Biochemist: This site on a protein tyrosine phosphatase is mostly loops, with aromatic rings set among acidic side chains. How does a binder cover those rings while satisfying the polar groups beside them?

The target sequence is MTRVAICFVCLGNICRSPTAEGVMRHQVDAAGLADHIEIDSAGTGDWHVGEPPDTRAQAAARTRGYDLSTLRARQVSADDFERFDLLLAMDEANLAELRRRCPSAHRDKVRLLMEFAPDATETEVADPYFGGAQGFEQVLDQVERACEGLLDTLRARIAR

The starting minibinder, of 77 residues, is QKILKNEEDVYKLKKRIYFMAYFIMDEYKAGKPGVDEEVLRKVFAKLLEIAKKYLDEEEYEEVKEDFEKYLRKVLGE

The two are predicted to dock like this:
């Protein structure tokens, strides 16, 4: 049984990356691929380690049927670059920091999440932490679209 | 007291304040010369002064609560 492991990465692991983890979990489960695709999330910073997702992120996700309540923030570690097949950055700053930490042999594993969104014109999922409720809805819109494309890509890899 | 009304300006100010807090905490944890607990607390107090001047009461209280939490974590409780 082929197994693919992915990790969503943002700054604090309380807004964007746990939202992406929850959305992807839902889509993977609905596709019957839970035994084939391992999903996690992490942050480049450590300031929120151990915390649950931001309550605004949880509220927005819950209105769409995603439960993020059991997730806890953690910081990216060196082992993540070995363990995961893809590390999916939310924005260019996340990408740069991951590449700075990434061993050269694994650099191709580090990608922007929005690369997988079909027909997307935006390249980043902006940090909603400093804004109002609309930012959290926009994260969900972007993440849902990107995860659909990501799942299609992973499904094709698994079928090979 | 110059409360910002534009949402984009609020976003930018908050981002700058938080990133300055992140930066000084990282410097403190790295043991940088001249960045001790006193300096850390002074920088946080200054950032909170800026927040109080430009953010409404709800936004300010959120920043204050976050910064108190950050200080507890970085100083070992």

Structural biologist: It approaches the site with helices 1 and 3. Nothing here is measured: all structures and effects on binding are computed. Each round alters the parent sequence, meaning the best design so far. Residues belong to the binder unless I assign them to the target.

Biochemist: What does Y70V do in the first round?

Structural biologist: Y70, in helix 3, rests against target H48 and hydrogen-bonds to it. Predicted affinity falls sharply. No reliable bound arrangement emerges, plausibly because valine offers neither the reach nor the hydroxyl.

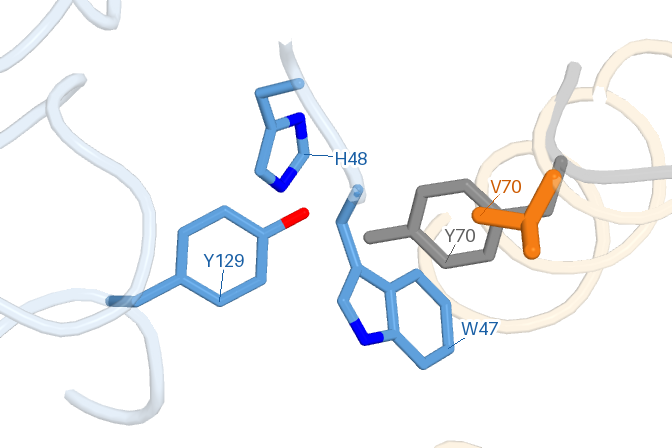
Y70V is shown with target W47, H48 and Y129, with the old side chain gray, the new one orange and target residues blue. Dashes in these pictures mark polar contacts in a single prediction; the text counts only contacts that most of the models share.

Biochemist: And Y18H, in helix 1?

Structural biologist: Y18 lies against target Y129 and F130. Predicted affinity is about level, so the parent sequence stays. Histidine touches only target F130, and Y70 loses its hydrogen bond to target H48. A smaller ring apparently suffices.

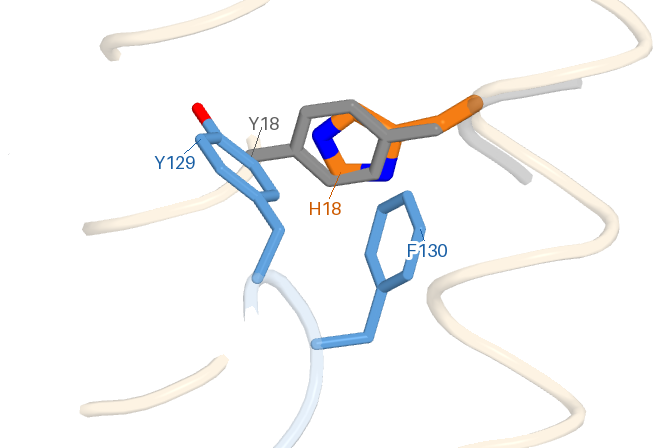
Y18H is shown with target Y129 and F130.

Biochemist: What about K15N?

Structural biologist: K15, also in helix 1, leans on target F130. The variant is predicted to bind far worse and cannot be placed confidently. Lysine's long hydrocarbon stem may cover the ring in a way asparagine cannot.

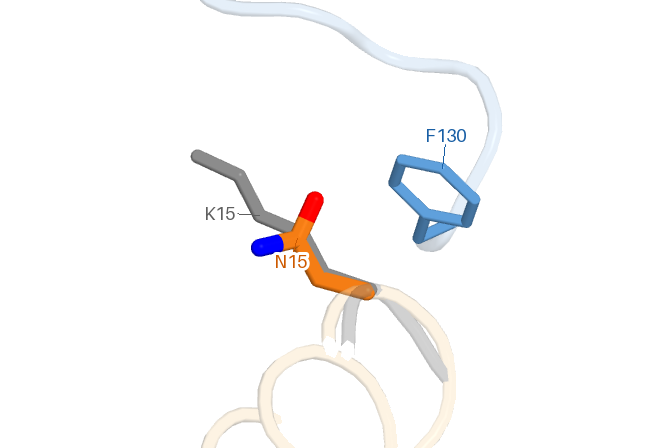
K15N is overlaid on the parent pose beside target F130.

Biochemist: How does Y11N fare?

Structural biologist: Y11, in helix 1, touches target F130 and G131 and hydrogen-bonds to the backbone of target D127. The change is predicted to impair binding severely. The pose becomes uncertain; asparagine is probably too short to bridge those partners.

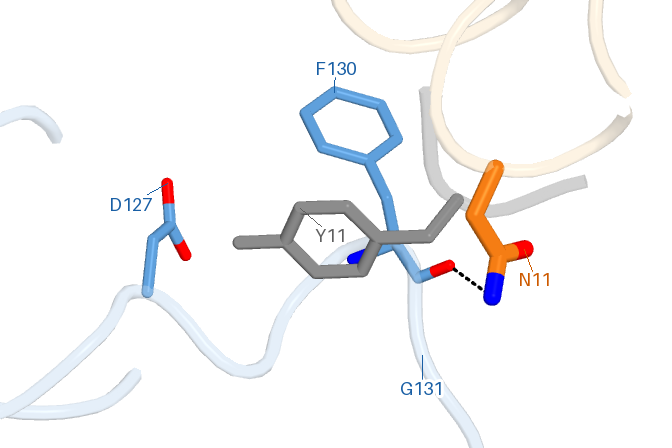
Y11N is shown with target D127, F130 and G131.

Biochemist: And Y11F?

Structural biologist: This removes only the hydroxyl that bonds to target D127. Predicted affinity again falls steeply, with no dependable pose, suggesting that the ring needs its backbone hydrogen bond too.

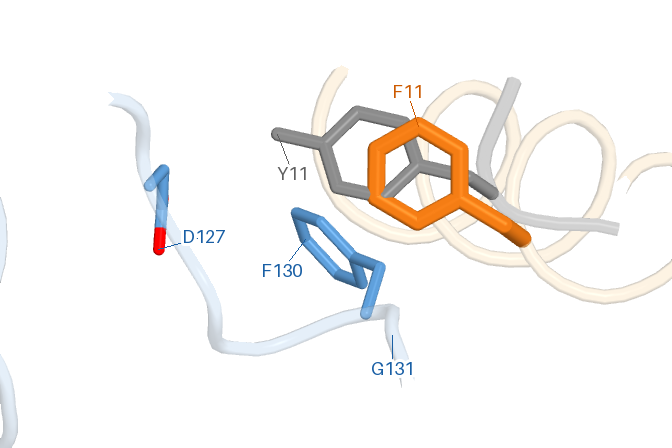
Y11F is shown with target D127, F130 and G131.

Biochemist: What happens with E62F?

Structural biologist: E62, in helix 3, has no consistent target contact. Predicted affinity rises, and E62F enters the parent sequence. Phenylalanine settles against target R56 and Y129, probably burying surface that glutamate leaves open.

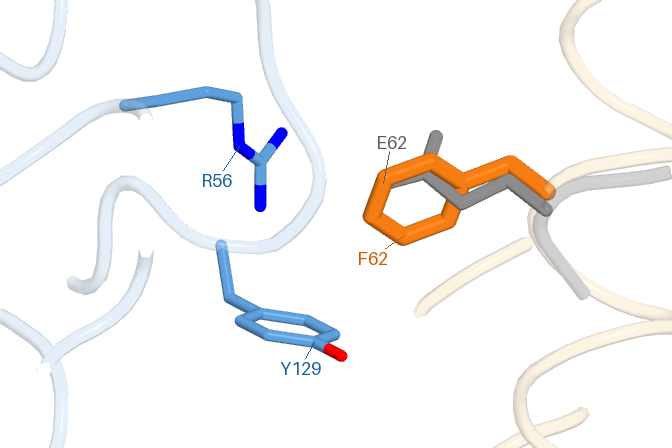
E62F is shown with target R56 and Y129.

Biochemist: How about K14I/F62L/Y70N/K73I?

Structural biologist: K14, in helix 1, touches target F130. In helix 3, F62 meets target R56 and Y129, Y70 bonds to target H48, and K73 bonds to target V49's backbone. The combination is predicted to bind far worse. No convincing complex forms; lost rings and hydrogen bonds may both contribute, but no single change can be blamed.

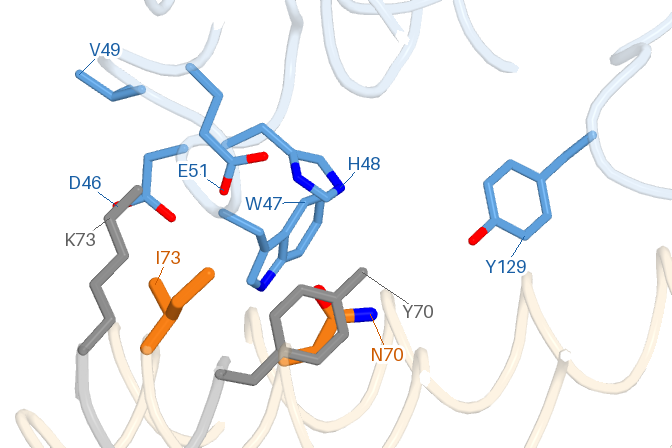
K73I and Y70N are shown with target D46, W47, H48, V49, E51 and Y129.

Biochemist: What does M20A do?

Structural biologist: M20 sits in helix 1 without steadily touching the target. Predicted affinity is essentially unchanged. Alanine finds no partner either, as expected for a position outside the interface, and the parent sequence keeps methionine.

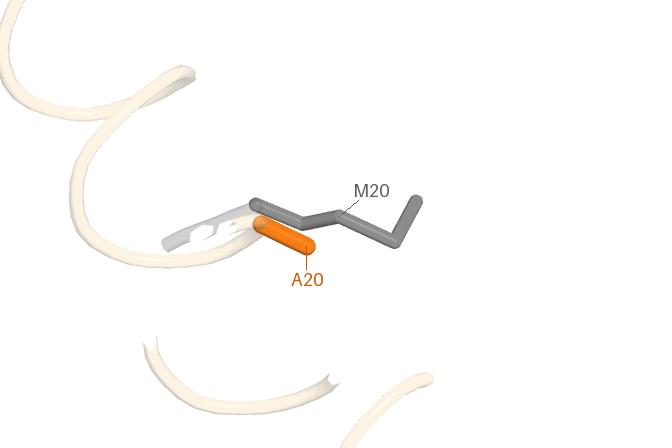
M20A is shown with no target residue close enough to draw.

Biochemist: And D26P?

Structural biologist: D26, in helix 1, presses against target W47 and hydrogen-bonds to it, though near the like charge of target D46. Proline is predicted to impair binding greatly. The pose is unresolved; losing the bond and perhaps bending the helix likely outweigh any relief from repulsion.

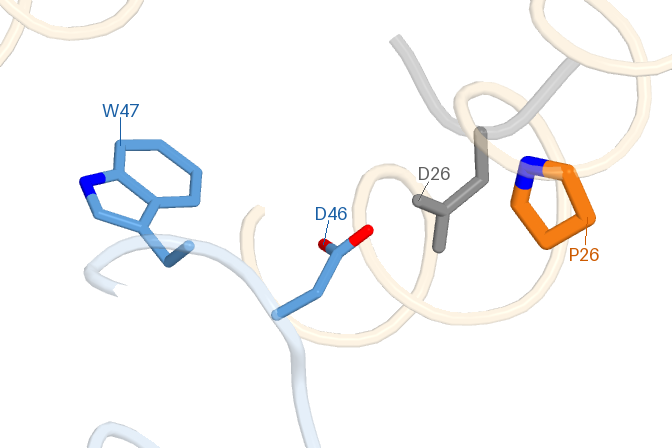
D26P is shown with target D46 and W47.

Biochemist: What about K29Y, one turn along?

Structural biologist: K29 forms a salt bridge with target D46. Predicted affinity falls a long way. Tyrosine finds no lasting contact, and D26 loses its hydrogen bond to target W47. The positive charge may help the neighboring acids sit together.

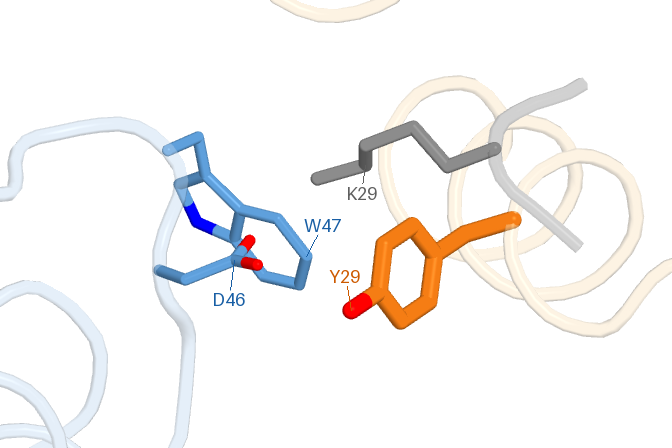
K29Y is shown with target D46 and W47.

Biochemist: How does Y18M compare with the parent sequence?

Structural biologist: Y18 still meets target Y129 and F130 there. The variant is predicted to bind worse. Methionine keeps both partners, and K14 gains a hydrogen bond to target F130's backbone, so the contacts don't explain it. Given the histidine result, a flat ring may fit better.

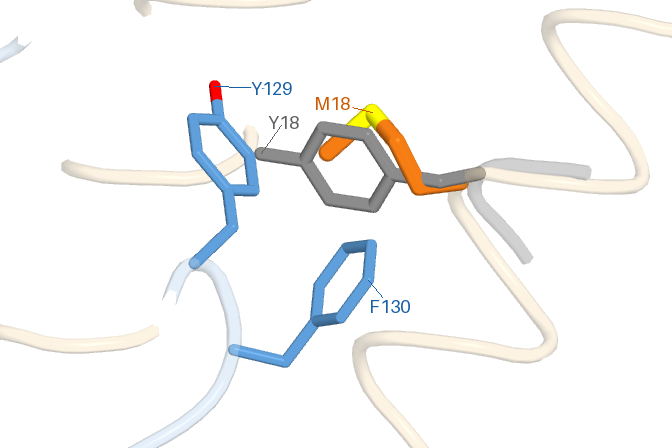
Y18M is shown with target Y129 and F130.

Biochemist: What comes of Y18H/F19L/E68D/K69N?

Structural biologist: In helix 1, Y18 contacts target Y129 and F130, while F19 contacts target L11 and F130. In helix 3, E68 has no regular partner and K69 pairs with target E51. Together the changes are predicted to improve binding, and all join the parent sequence. H18 meets target F130, L19 only grazes target L11, and neither D68 nor N69 engages the target. K14 gains the bond to target F130's backbone, but that also appears with Y18M, so the cause remains unclear.

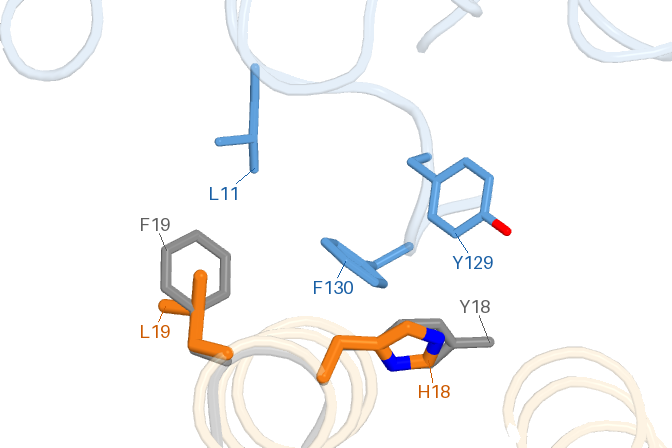
Y18H and F19L are shown with target L11, Y129 and F130.

Biochemist: And F62L by itself?

Structural biologist: F62 now rests on target Y129. Predicted affinity falls markedly. Leucine holds no steady contact, suggesting that hydrophobicity is insufficient without the ring's reach or flat face.

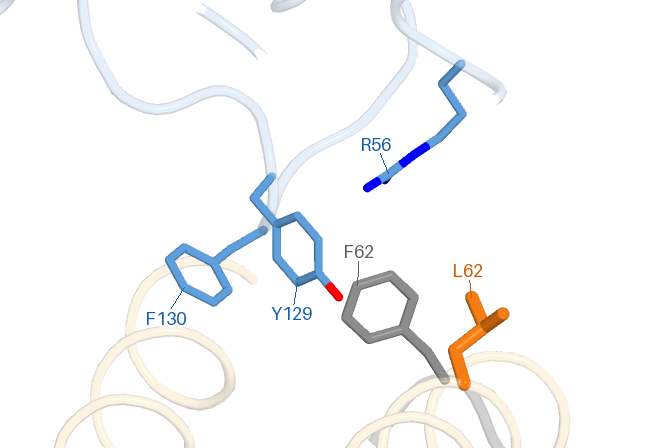
F62L is shown with target R56, Y129 and F130.

Biochemist: What about K15A/M25L/K29E/D66E?

Structural biologist: In helix 1, K15 touches target F130, M25 touches target W47, and K29 pairs with target D46. D66, in helix 3, contacts and hydrogen-bonds to target Y129. This set is predicted to impair binding heavily, leaving no trustworthy pose. Repulsion between E29 and target D46 could contribute, though this round doesn't isolate it.

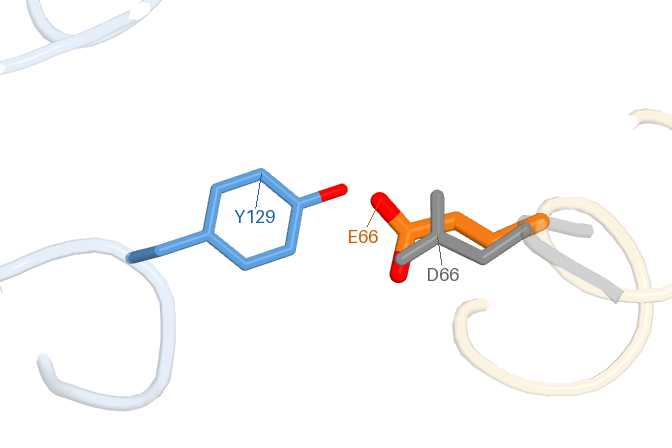
D66E is overlaid on the parent pose beside target Y129.

Biochemist: How does M25W fare?

Structural biologist: M25 lies against target W47. The variant is predicted to bind far worse. Tryptophan hydrogen-bonds to target D46 and the binder shifts: Y11 meets target A126, K15 pairs with target E124, and I17 reaches target F130. Meanwhile Y11 and K15 leave target F130, and Y11 also leaves target G131. The added bulk seems to displace a better fit.

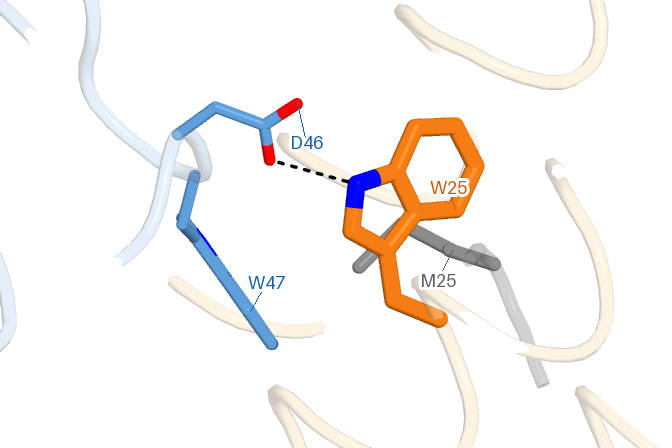
M25W is shown with target D46 and W47.

Biochemist: And Y11E/K14E/Y22R/F62W?

Structural biologist: Y11 and K14 hold the target loop around F130, Y22 in helix 1 contacts target W47, and F62 contacts target Y129. Predicted affinity falls drastically, and the binder has no clear placement. Losing Y11 might suffice, judging from earlier rounds, but the effects are entangled.

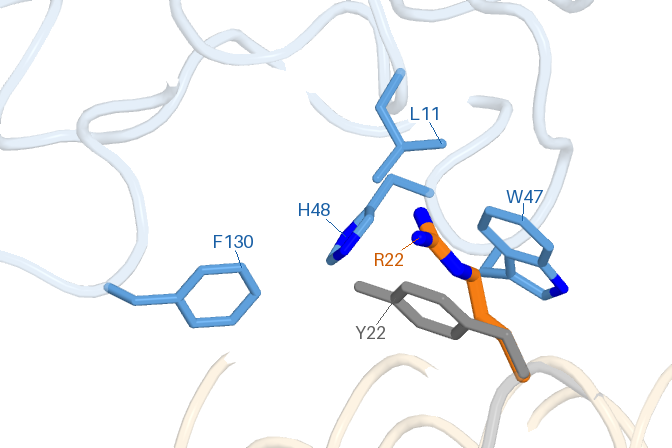
Y22R is overlaid on the parent pose with target L11, W47, H48 and F130.

Biochemist: What does E59D do?

Structural biologist: E59, in helix 3, makes no sustained target contact. The variant is predicted to bind better and becomes the parent sequence. Aspartate makes none either, so the contacts leave this gain unexplained.

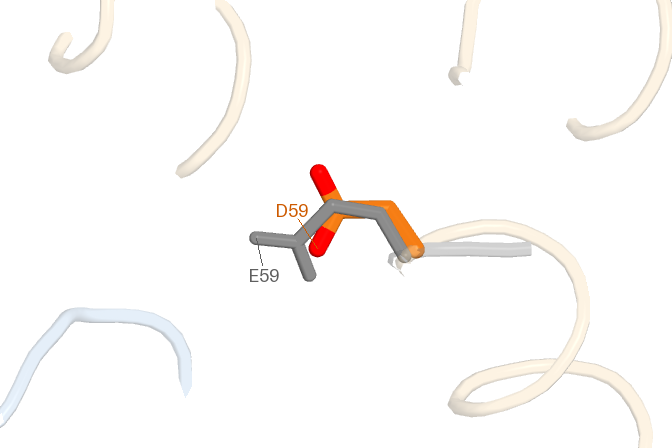
E59D is shown with no target residue close enough to draw.

Biochemist: How about Y11W/D26K/F62K/K73M?

Structural biologist: Y11 bonds to target D127, D26 bonds to target W47, and F62 touches target Y129. K73 bonds to target V49's backbone and now also forms a salt bridge with target E51. The set is predicted to impair binding severely. No credible pose remains, presumably because several anchors disappear together.

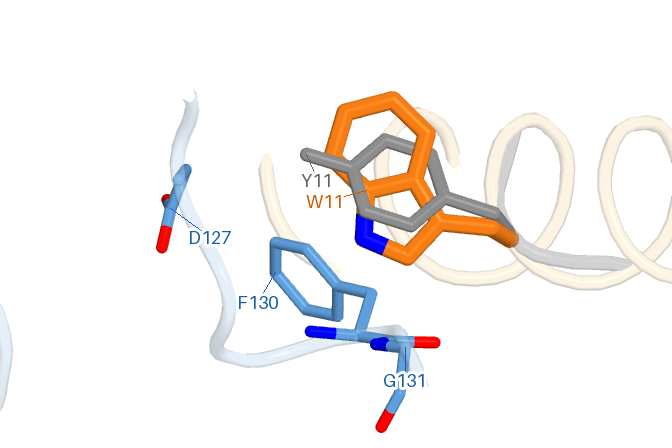
Y11W is overlaid on the parent pose with target D127, F130 and G131.

Biochemist: Which design comes out best overall?

Structural biologist: The one carrying Y18H/F19L/E59D/E62F/E68D/K69N. It is predicted to bind far better than the start, with a confidently modelled interface.

Its sequence is QKILKNEEDVYKLKKRIHLMAYFIMDEYKAGKPGVDEEVLRKVFAKLLEIAKKYLDEEDYEFVKEDFDNYLRKVLGE

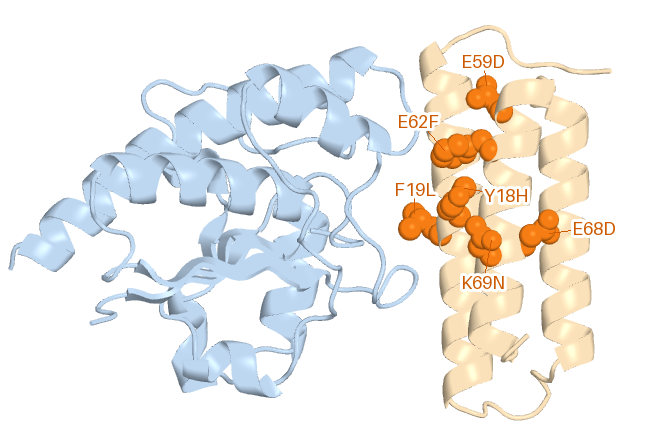
The final complex shows the target in pale blue, the binder in pale orange and side chains differing from the start as orange spheres.

Biochemist: So what does this target want from a binder?

Structural biologist: The predictions favor covering its aromatic residues, with polar bonds at their edges. Around target F130, that means Y11 with its hydroxyl, the long stems of K14 and K15, and a ring at position 18. Around target W47, it means Y22, a flexible M25 and a hydrogen-bonding D26, with a positive K29 facing target D46. Helix 3 supplies an aromatic F62 and a polar D66 for target Y129, Y70 for target H48, and K73 for target V49 and E51. The cases for K14, Y22, D66 and K73 rest only on contacts and combined changes.

The predictions disfavor trimming the side chains at 11, 15, 62 or 70, putting proline at 26, giving up the salt bridge at 29, or crowding position 25 with tryptophan.